# Redesigning a nanobody against Bacillus HPr

The target is the phosphocarrier protein HPr from Bacillus.

Target sequence: MRIEKNLIVTRKDGIYARPASEIVDGLKDYSCSVEFIFNDKKINAKSILQLMGLAVKRGAEIHVILDGEDADDALVFMQWFFK

Starting nanobody, numbered sequentially along the chain: EVQLVESGGGVVQPGRSLRLSCAASGFTSKKPPMHWVRQAPGKGLEWIGYILLPSYTEYNPSLKSLVTISRDDSTNTLYLQMNSLRAEDTAIYYCAKSGPSDDLDPSSLNFGYWGKGTLVTVSS

Predicted structure:
């Protein structure tokens, strides 16, 4: 199952150290691959270093690509994380 | 199939504490967003709060001082700790699991999966 969705990063911290570690912790139990695209960079959302290197600020729009049998559950996590 | 089974309800005296449990099964995710909701007699549903991560909980502001939500990932069990219970806390308490949605407002109560509820009665 492959899902692509644009999400708005609404958290005041953007995607820096603490939010990045929370994303990795939340995604570690999902078997699907999760990639973020921002400013023409595609990164593995399960890598804290790649997430922090993306330097996403509050209000930015990211493109999320999820691929695997639990991609829909992982999307639900990402949606509530950024709500 | 997704199953959510609440337990731990019963009759308690005012001022006491109670911990409710929700046993969750039937989905591949280990850490779905999980919610607690209650319904007092003759009233509508009231969202209590949710947990996304051990460090990430949000609560209904009117209930924030009375409740704590936690989750044991090893047993996939959701908990609601309630303190200093009052008669107005008498209600059926439900756990719920989020599904895919463009409506991410928990106060809309638009959840994909619900438990059957457990009754808590606070009386002298």
């Amino acid at each position: 199952m492959r899902i692509e969705k644009n999400l708005i990063v609404t958290r005041k911290d953007g995607i820096y150290a603490r939010p990045a570690s929370e994303i990795v912790d939340g995604l570690k139990d999902y078997s699907c691959s999760v990639e973020f695209i921002f400013n023409d960079k595609k990164i593995n959302a399960k890598s804290i270093l790649q997430l922090m290197g993306l330097a996403v600020k509050r209000g930015a729009e990211i493109h999320v690509i999820l691929d695997g049998e639990d991609a829909d559950d992982a999307l639900v996590f990402m949606q509530w994380f950024f709500k | 199939e997704v199953q959510l089974v609440e337990s731990g309800g019963g009759v308690v005296q005012p001022g006491r504490s109670l911990r409710l449990s929700c046993a969750a099964s039937g989905f591949t995710s280990k850490k779905p967003p999980m919610h607690w909701v209650r319904q007092a007699p003759g009233k509508g549903l009231e969202w209590i709060g949710y947990i996304l991560l051990p460090s990430y909980t949000e609560y209904n502001p009117s209930l924030k001082s009375l409740v704590t939500i936690s989750r044991d990932d090893s047993t996939n069990t959701l908990y609601l700790q309630m303190n200093s219970l009052r008669a107005e806390d008498t209600a059926i308490y439900y756990c719920a699991k989020s599904g895919p949605s463009d409506d991410l407002d928990p106060s809309s109560l638009n959840f994909g999966y619900w438990g059957k509820g457990t009754l808590v009665t606070v009386s002298s």

All structures and binding outcomes here are computational predictions, and none has been measured.

## Step 1: P33A

The binder's Pro33, in CDR1, rests against Val76 and Trp80 on a target helix. Does the P33A variant bind less well than the starting design?

Yes, it is predicted to bind far less well, and no reliable binding geometry emerges. Proline's ring probably supplies both a nonpolar contact and a backbone restraint that alanine lacks. The starting design stays.

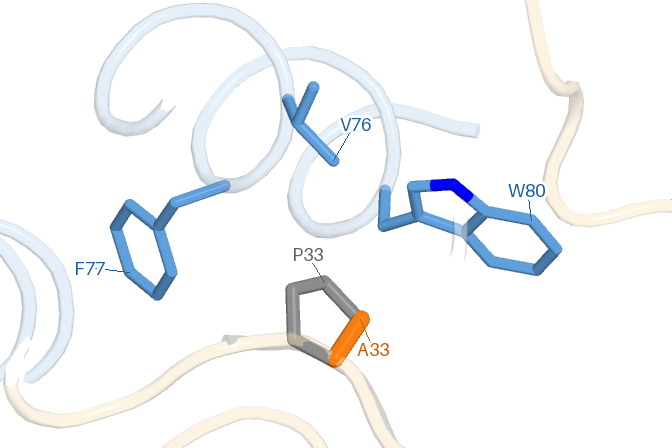
P33A overlaid on the earlier pose, with the old side chain gray, the new one orange, and target Val76, Phe77 and Trp80 blue. These views use one predicted model apiece and draw its polar contacts as dashes; a bond that most other predictions lack is treated as absent in the text.

## Step 2: S98I and L104E

In the binder's CDR3, Ser98 touches and hydrogen-bonds to target Trp80, while Leu104 lies against target Gln79 and Trp80. What happens to binding with S98I and L104E?

Predicted binding deteriorates, and the variant cannot be placed with confidence. Isoleucine may crowd the tryptophan, or glutamate's charge may suit its ring poorly.

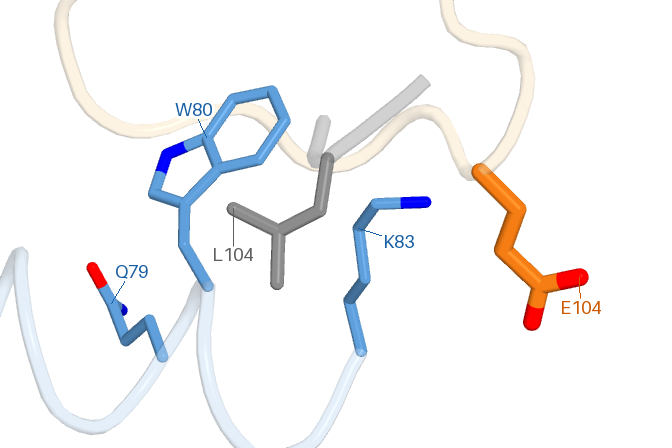
L104E overlaid on the earlier pose, beside target Gln79, Trp80 and Lys83.

## Step 3: P33H and S98F

Binder Pro33 contacts target Val76 and Trp80, and binder Ser98 hydrogen-bonds to that same tryptophan. Is the nanobody a worse binder after P33H and S98F?

Yes, it is predicted to bind far worse, with no dependable pose. Losing the proline could be enough, as step 1 suggests, though the added rings may also crowd this patch.

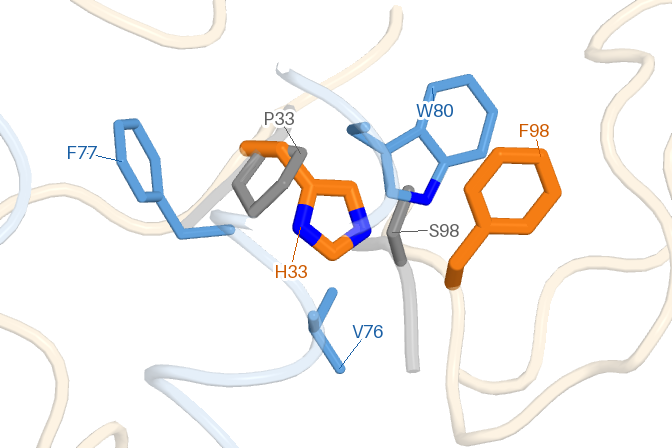
P33H and S98F overlaid on the earlier pose, near target Val76, Phe77 and Trp80.

## Step 4: H35A, L104H and F111Y

Target Trp80 is flanked by the binder's His35 (CDR1) and Leu104, and grazed by its Phe111 (CDR3). Leu104 also meets target Gln79. Do H35A, L104H and F111Y improve, impair or maintain binding?

They are predicted to maintain it. Binder Ala35 makes no lasting contact, but His104 adds a hydrogen bond to target Gln79, and Tyr111 settles against the tryptophan. Binder Thr28 and Ser29 lose their hydrogen bonds to the target. Gains and losses may cancel, and the starting design is kept.

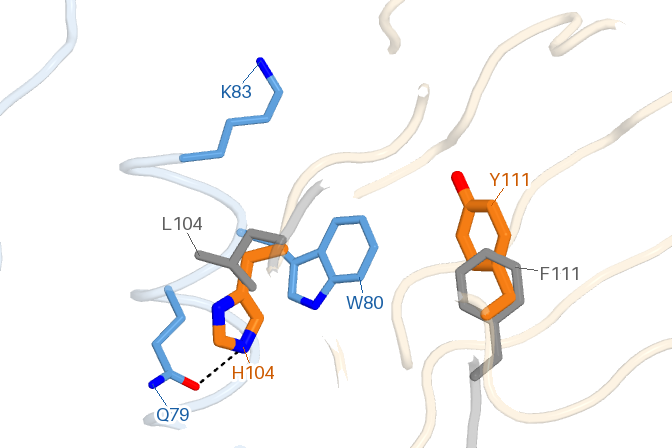
L104H and F111Y with target Gln79, Trp80 and Lys83.

## Step 5: S101N and L104P

In CDR3, binder Ser101 has no stable partner, while Leu104 leans on target Gln79 and Trp80. If the design acquires S101N and L104P, which way does binding move?

Upward, by prediction, making this the best design so far. Binder Pro104 keeps the leucine's contacts, and Asn101 still lacks a steady partner. Binder Pro106 now reaches target Lys83, and Phe111 closes onto target Trp80. Proline may hold the loop in a useful shape, but neither replacement is tested alone.

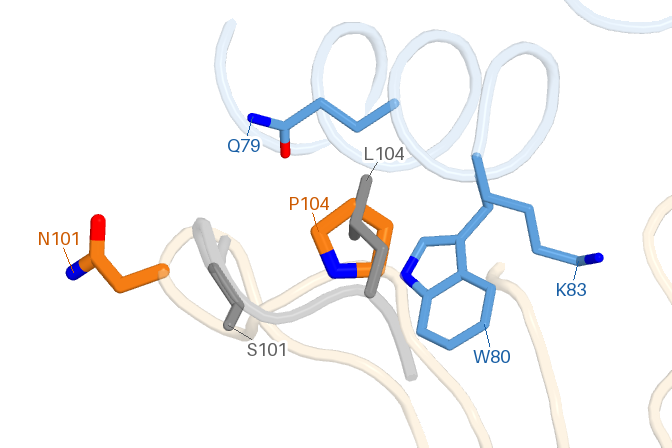
L104P and S101N with target Gln79, Trp80 and Lys83.

## Step 6: L53K and D105S

Binder Leu53, in CDR2, sits against target Glu22, Asp25 and Phe77, while Asp105 in CDR3 only brushes target Trp80. Does the variant with L53K and D105S bind less well than the best design so far?

Yes, modelled binding is weaker. Binder Lys53 only skims target Gly26, Asp29, Tyr30 and Phe77, forming no salt bridge, and Ser105 stays marginal. Leucine's packing may matter more here than a charge complementary to the nearby acids.

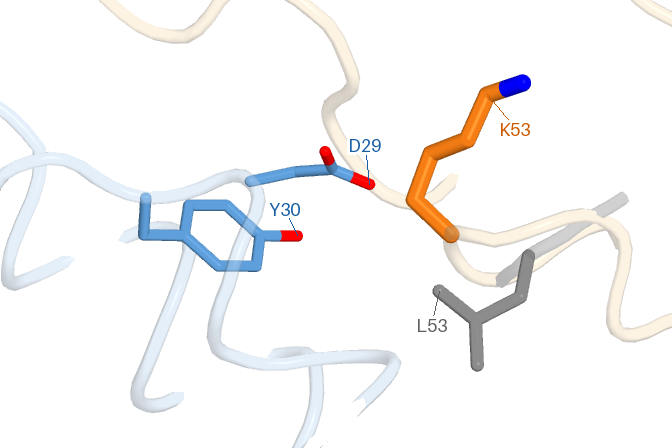
L53K near target Asp29 and Tyr30, with the old binder overlaid on the new pose.

## Step 7: S29K, L52M and P106M

Binder Ser29 (CDR1) touches target Asp73, Leu52 (CDR2) nestles among target Phe77, Trp80 and Phe81, and Pro106 (CDR3) meets target Trp80 and Lys83. What happens to binding with S29K, L52M and P106M?

It is predicted to deteriorate sharply, leaving no trustworthy pose. Flexible methionines may fit the aromatic patch less well than leucine and proline, though the lysine could share the blame.

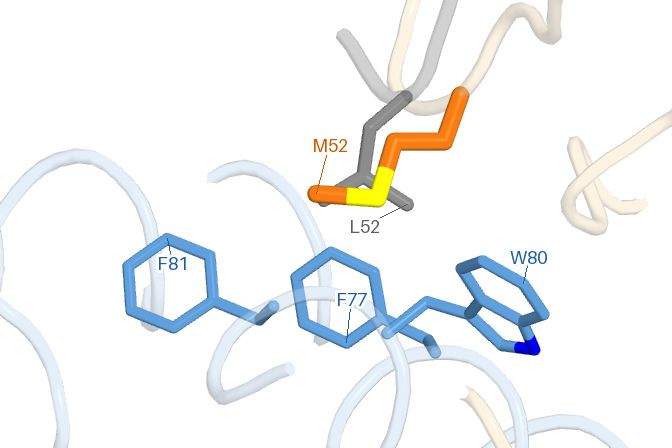
L52M with target Phe77, Trp80 and Phe81.

## Step 8: S29Y and K31H

In CDR1, binder Ser29 contacts target Asp73, and binder Lys31 forms a salt bridge with target Asp29. Is the binder worse after S29Y and K31H?

No, predicted binding is about the same. Binder Tyr29 finds no lasting contact, while His31 hydrogen-bonds to target Asp29 and rests on target Gly26. The salt bridge therefore seems replaceable. Neither replacement is carried forward.

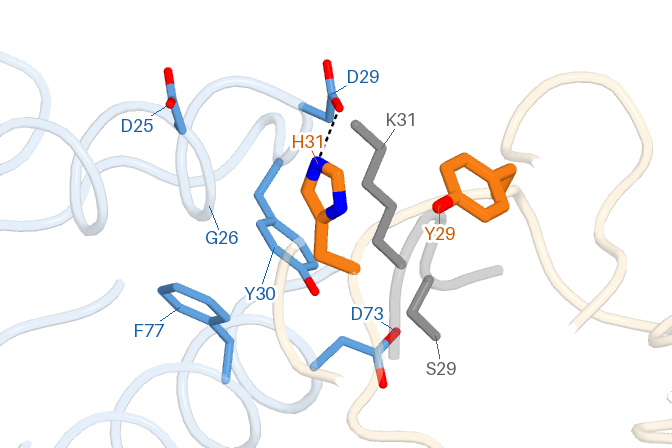
K31H and S29Y with target Asp25, Gly26, Asp29, Tyr30, Asp73 and Phe77.

## Step 9: S29D, L53V and Y56W

Binder Ser29 touches target Asp73. In CDR2, Leu53 meets target Glu22, Asp25 and Phe77, and Tyr56 lies against target Arg11 and Phe81. Do S29D, L53V and Y56W improve, impair or maintain binding?

They are expected to impair it, and the pose becomes uncertain. The new aspartate may repel target Asp73, valine may be too short, or tryptophan too bulky.

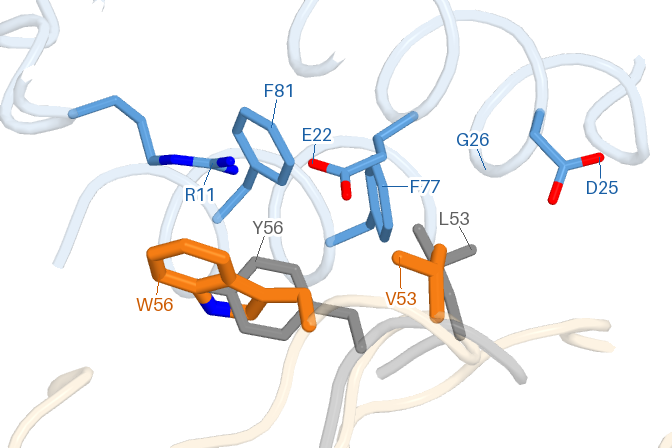
L53V and Y56W with target Arg11, Glu22, Asp25, Gly26, Phe77 and Phe81.

## Step 10: P33G, G99A and D105L

Binder Pro33 presses on target Val76 and Trp80, which CDR3's Gly99 and Asp105 respectively graze. Which way would binding move with P33G, G99A and D105L?

Steeply downward, according to the prediction, with no convincing placement on the target. Glycine removes proline's ring and frees the backbone, which could explain the drop, although the other replacements may contribute.

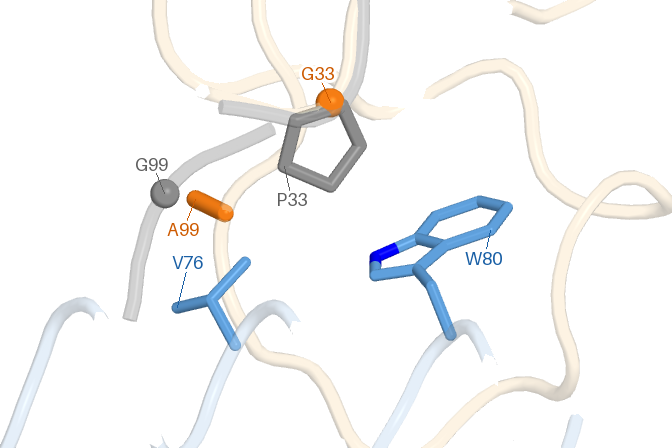
P33G and G99A overlaid on the earlier pose, beside target Val76 and Trp80.

## Step 11: T28V, S98A and G99L

Binder Thr28, in CDR1, hydrogen-bonds to target Asp73. In CDR3, Ser98 hydrogen-bonds to target Trp80, and Gly99 skims target Val76. Does the variant with T28V, S98A and G99L bind less well than the best design so far?

No, it is predicted to bind better, and all three replacements are kept. Binder Val28 rests on the target's loop residues Glu69 and Asp70, while Ala98 and Leu99 make only light contact. Binder Ser29 gains a hydrogen bond to target Asp73, and Pro33 shifts from target Trp80 to Phe77. A better overall fit may outweigh the lost hydrogen bonds, but no single replacement can be credited.

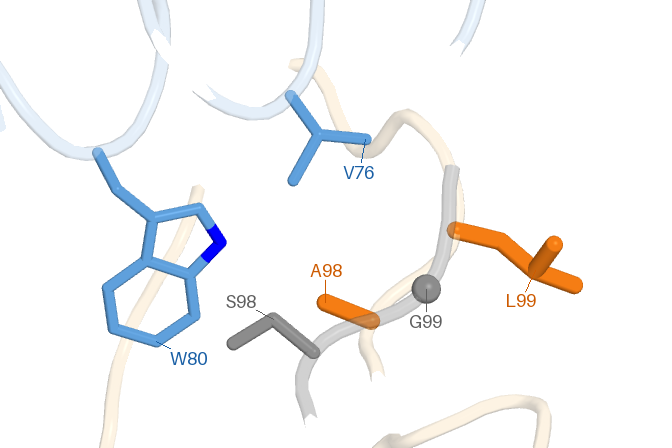
S98A and G99L with target Val76 and Trp80.

## Step 12: S29D and Y56F

Binder Ser29 now touches target Tyr30 and hydrogen-bonds to target Asp73, while binder Tyr56 lies against target Glu22 and Phe81. What happens to binding with S29D and Y56F?

Computed binding deteriorates. Binder Phe56 keeps the tyrosine's contacts, but the new aspartate loses the serine's and only grazes target Asp29. An acid probably suits this acidic surface poorly, though a cost from the missing tyrosine hydroxyl is not excluded.

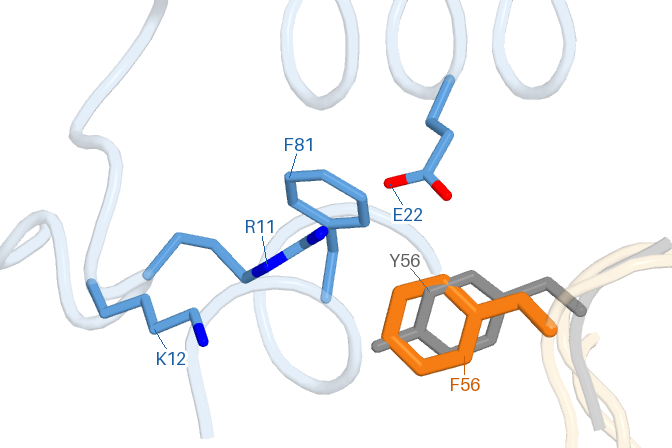
Y56F with target Arg11, Lys12, Glu22 and Phe81.

## Step 13: V28T, Y56E and N101L

Binder Val28 contacts target Glu69 and Asp70, Tyr56 contacts target Glu22 and Phe81, and the backbone of Asn101 hydrogen-bonds to target Gln79. Is the binder worse after V28T, Y56E and N101L?

Yes, it is predicted to be far worse. Binder Glu56 forms a salt bridge with target Arg11 but sits near the like charge of target Glu22. Binder Thr28 makes only faint contact. Leu101 keeps the backbone bond, yet its neighbor Asp102 loses a hydrogen bond to target Gln79. Repulsion and lost contacts plausibly outweigh the new bridge.

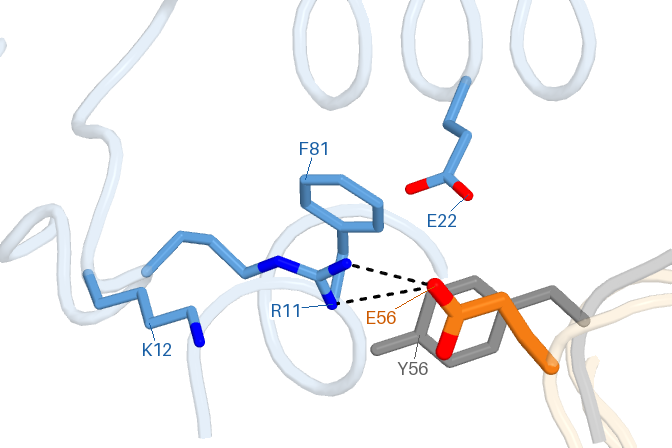
Y56E with target Arg11, Lys12, Glu22 and Phe81.

## Step 14: N101S and F111Y

Binder Asn101 bonds to target Gln79 through its backbone, and binder Phe111 rests on target Trp80. Do N101S and F111Y improve, impair or maintain binding?

They are predicted to impair it. Binder Ser101 retains the backbone bond, but Tyr111 has no steady contact, Asp102 loses its bond to target Gln79, and Pro104 leaves target Lys83. CDR3 may have shifted. Since Tyr111 does contact the tryptophan in step 4, its fit probably depends on the surrounding residues.

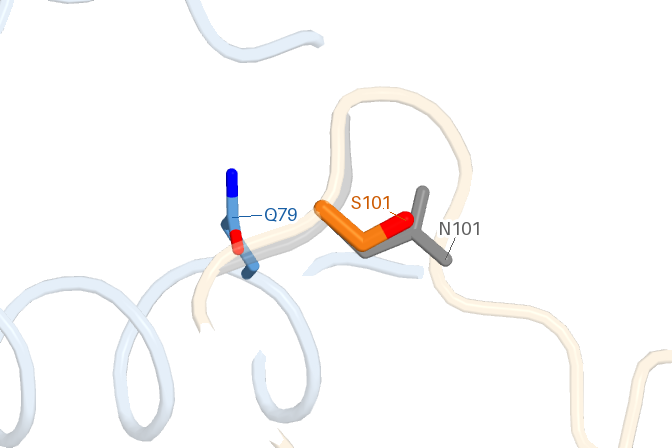
N101S with target Gln79.

## Step 15: S29W, L53N and Y56K

Binder Ser29 meets target Tyr30 and Asp73. In CDR2, Leu53 covers target Glu22, Asp25, Gly26 and Phe77, and Tyr56 touches target Glu22 and Phe81. Where would binding go with S29W, L53N and Y56K?

Far downward, by prediction, and no reliable pose remains. Polar side chains probably weaken CDR2's packing against the target's phenylalanines, and tryptophan may not fit the serine's space.

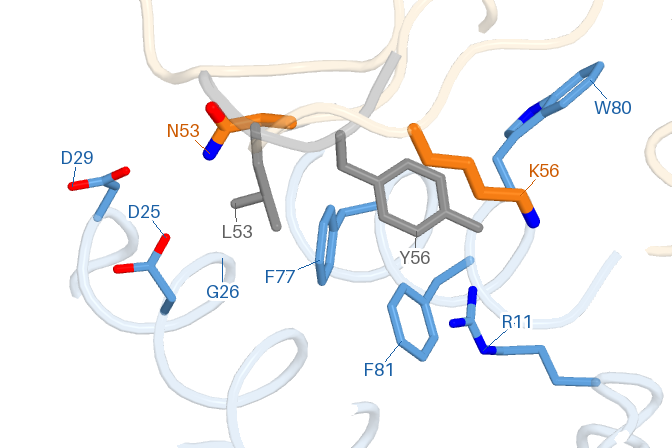
Y56K and L53N with target Arg11, Asp25, Gly26, Asp29, Phe77, Trp80 and Phe81.

## Step 16: P33N and P106Y

Binder Pro33 sits on target Val76 and Phe77, and binder Pro106 on target Trp80 and Lys83. Does the variant with P33N and P106Y bind less well than the best design so far?

Yes, modelled binding is far weaker. Binder Asn33 holds only target Val76, and Tyr106 merely brushes target Trp80. Contacts made by binder Leu53, Tyr56 and Asp102 also thin out, suggesting that one or both prolines help position the wider interface.

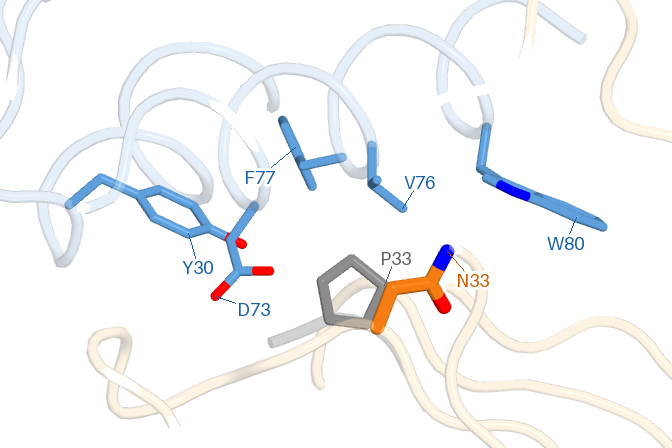
P33N with target Tyr30, Asp73, Val76, Phe77 and Trp80.

## Step 17: K31L, D105G and N110Y

Binder Lys31 forms a salt bridge with target Asp29. In CDR3, Asp105 grazes target Trp80, and Asn110 has no consistent contact. What happens to binding with K31L, D105G and N110Y?

It is expected to deteriorate. Binder Leu31 trades the bridge for a backbone hydrogen bond to target Tyr30, and Ser29 switches from target Asp73 to Asp70. Binder Gly105 and Tyr110 remain as peripheral as their predecessors, so the contacts do not clearly explain the loss.

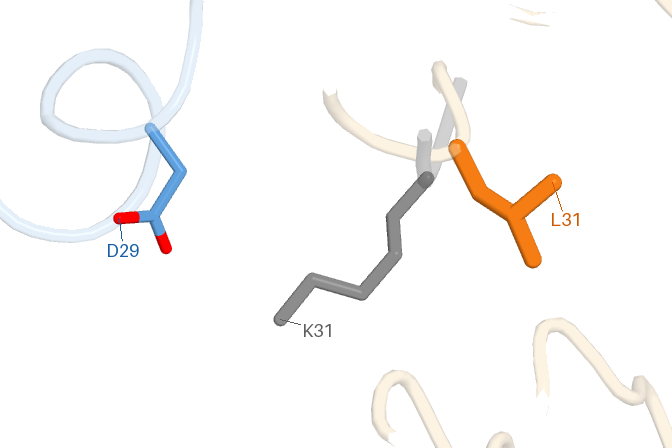
K31L with target Asp29.

## Step 18: K31L

The best design so far still has Lys31 paired with target Asp29. Is it a worse binder after K31L alone?

No, it is predicted to bind better, and the replacement is kept. The backbone of binder Leu31 again bonds to target Tyr30, and Ser29 again switches to target Asp70. Binder Lys30 now lies against target Asp29, and Ala98 against target Trp80. Giving up the bridge may let CDR1 settle more favorably. The loss in step 17 thus points to D105G, N110Y or both, perhaps through the shape of CDR3.

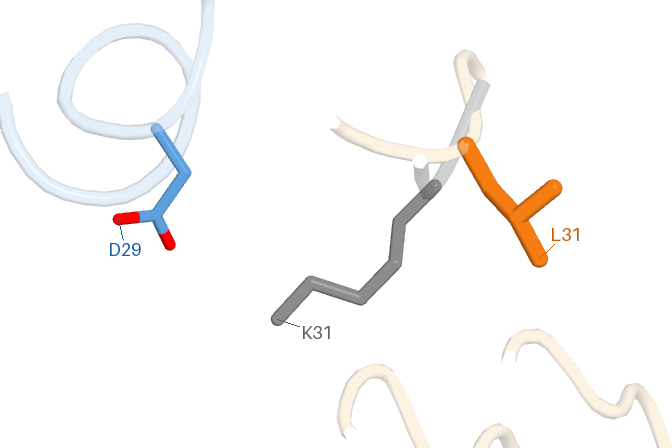
K31L beside target Asp29.

## What HPr wants from a binder

The best design overall carries T28V, K31L, S98A, G99L, S101N and L104P. It is predicted to bind far better than the start, with moderate confidence in its modelled interface.

Final sequence: EVQLVESGGGVVQPGRSLRLSCAASGFVSKLPPMHWVRQAPGKGLEWIGYILLPSYTEYNPSLKSLVTISRDDSTNTLYLQMNSLRAEDTAIYYCAKALPNDDPDPSSLNFGYWGKGTLVTVSS

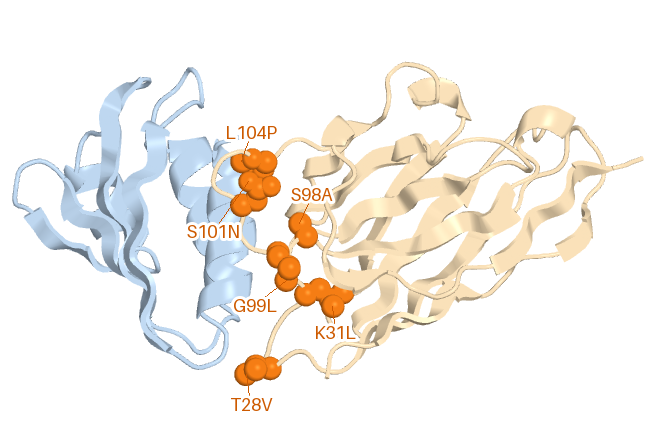
The whole final complex, with the target pale blue, the binder pale orange and the side chains that differ from the start as orange spheres.

The predictions favor compact, nonpolar side chains against the target helix bearing Val76, Phe77, Trp80 and Phe81. The binder supplies Pro33, Leu52, Leu53, Ala98, Pro100, Pro104 and Pro106, along with the rings of His35 and Tyr50. The evidence is clearest for Pro33, where alanine alone is very costly.

Around this core, the modelled binder pairs Glu58 with target Lys83, Lys97 with target Asp73, and Asp102 with target Lys5 and Gln79. In CDR1, the predictions favor a small hydrogen-bonding residue at 29 and leucine over lysine at 31, so an existing salt bridge is not always worth keeping.

They argue against replacing binder Pro33 or Pro106, and against bulk at binder position 98, an acid at 29, polar residues at 53 or charge at 56. Variants that replace binder Asp105 also fare worse despite its slight contact. Apart from Pro33, these cautions rest on combined replacements and are less certain.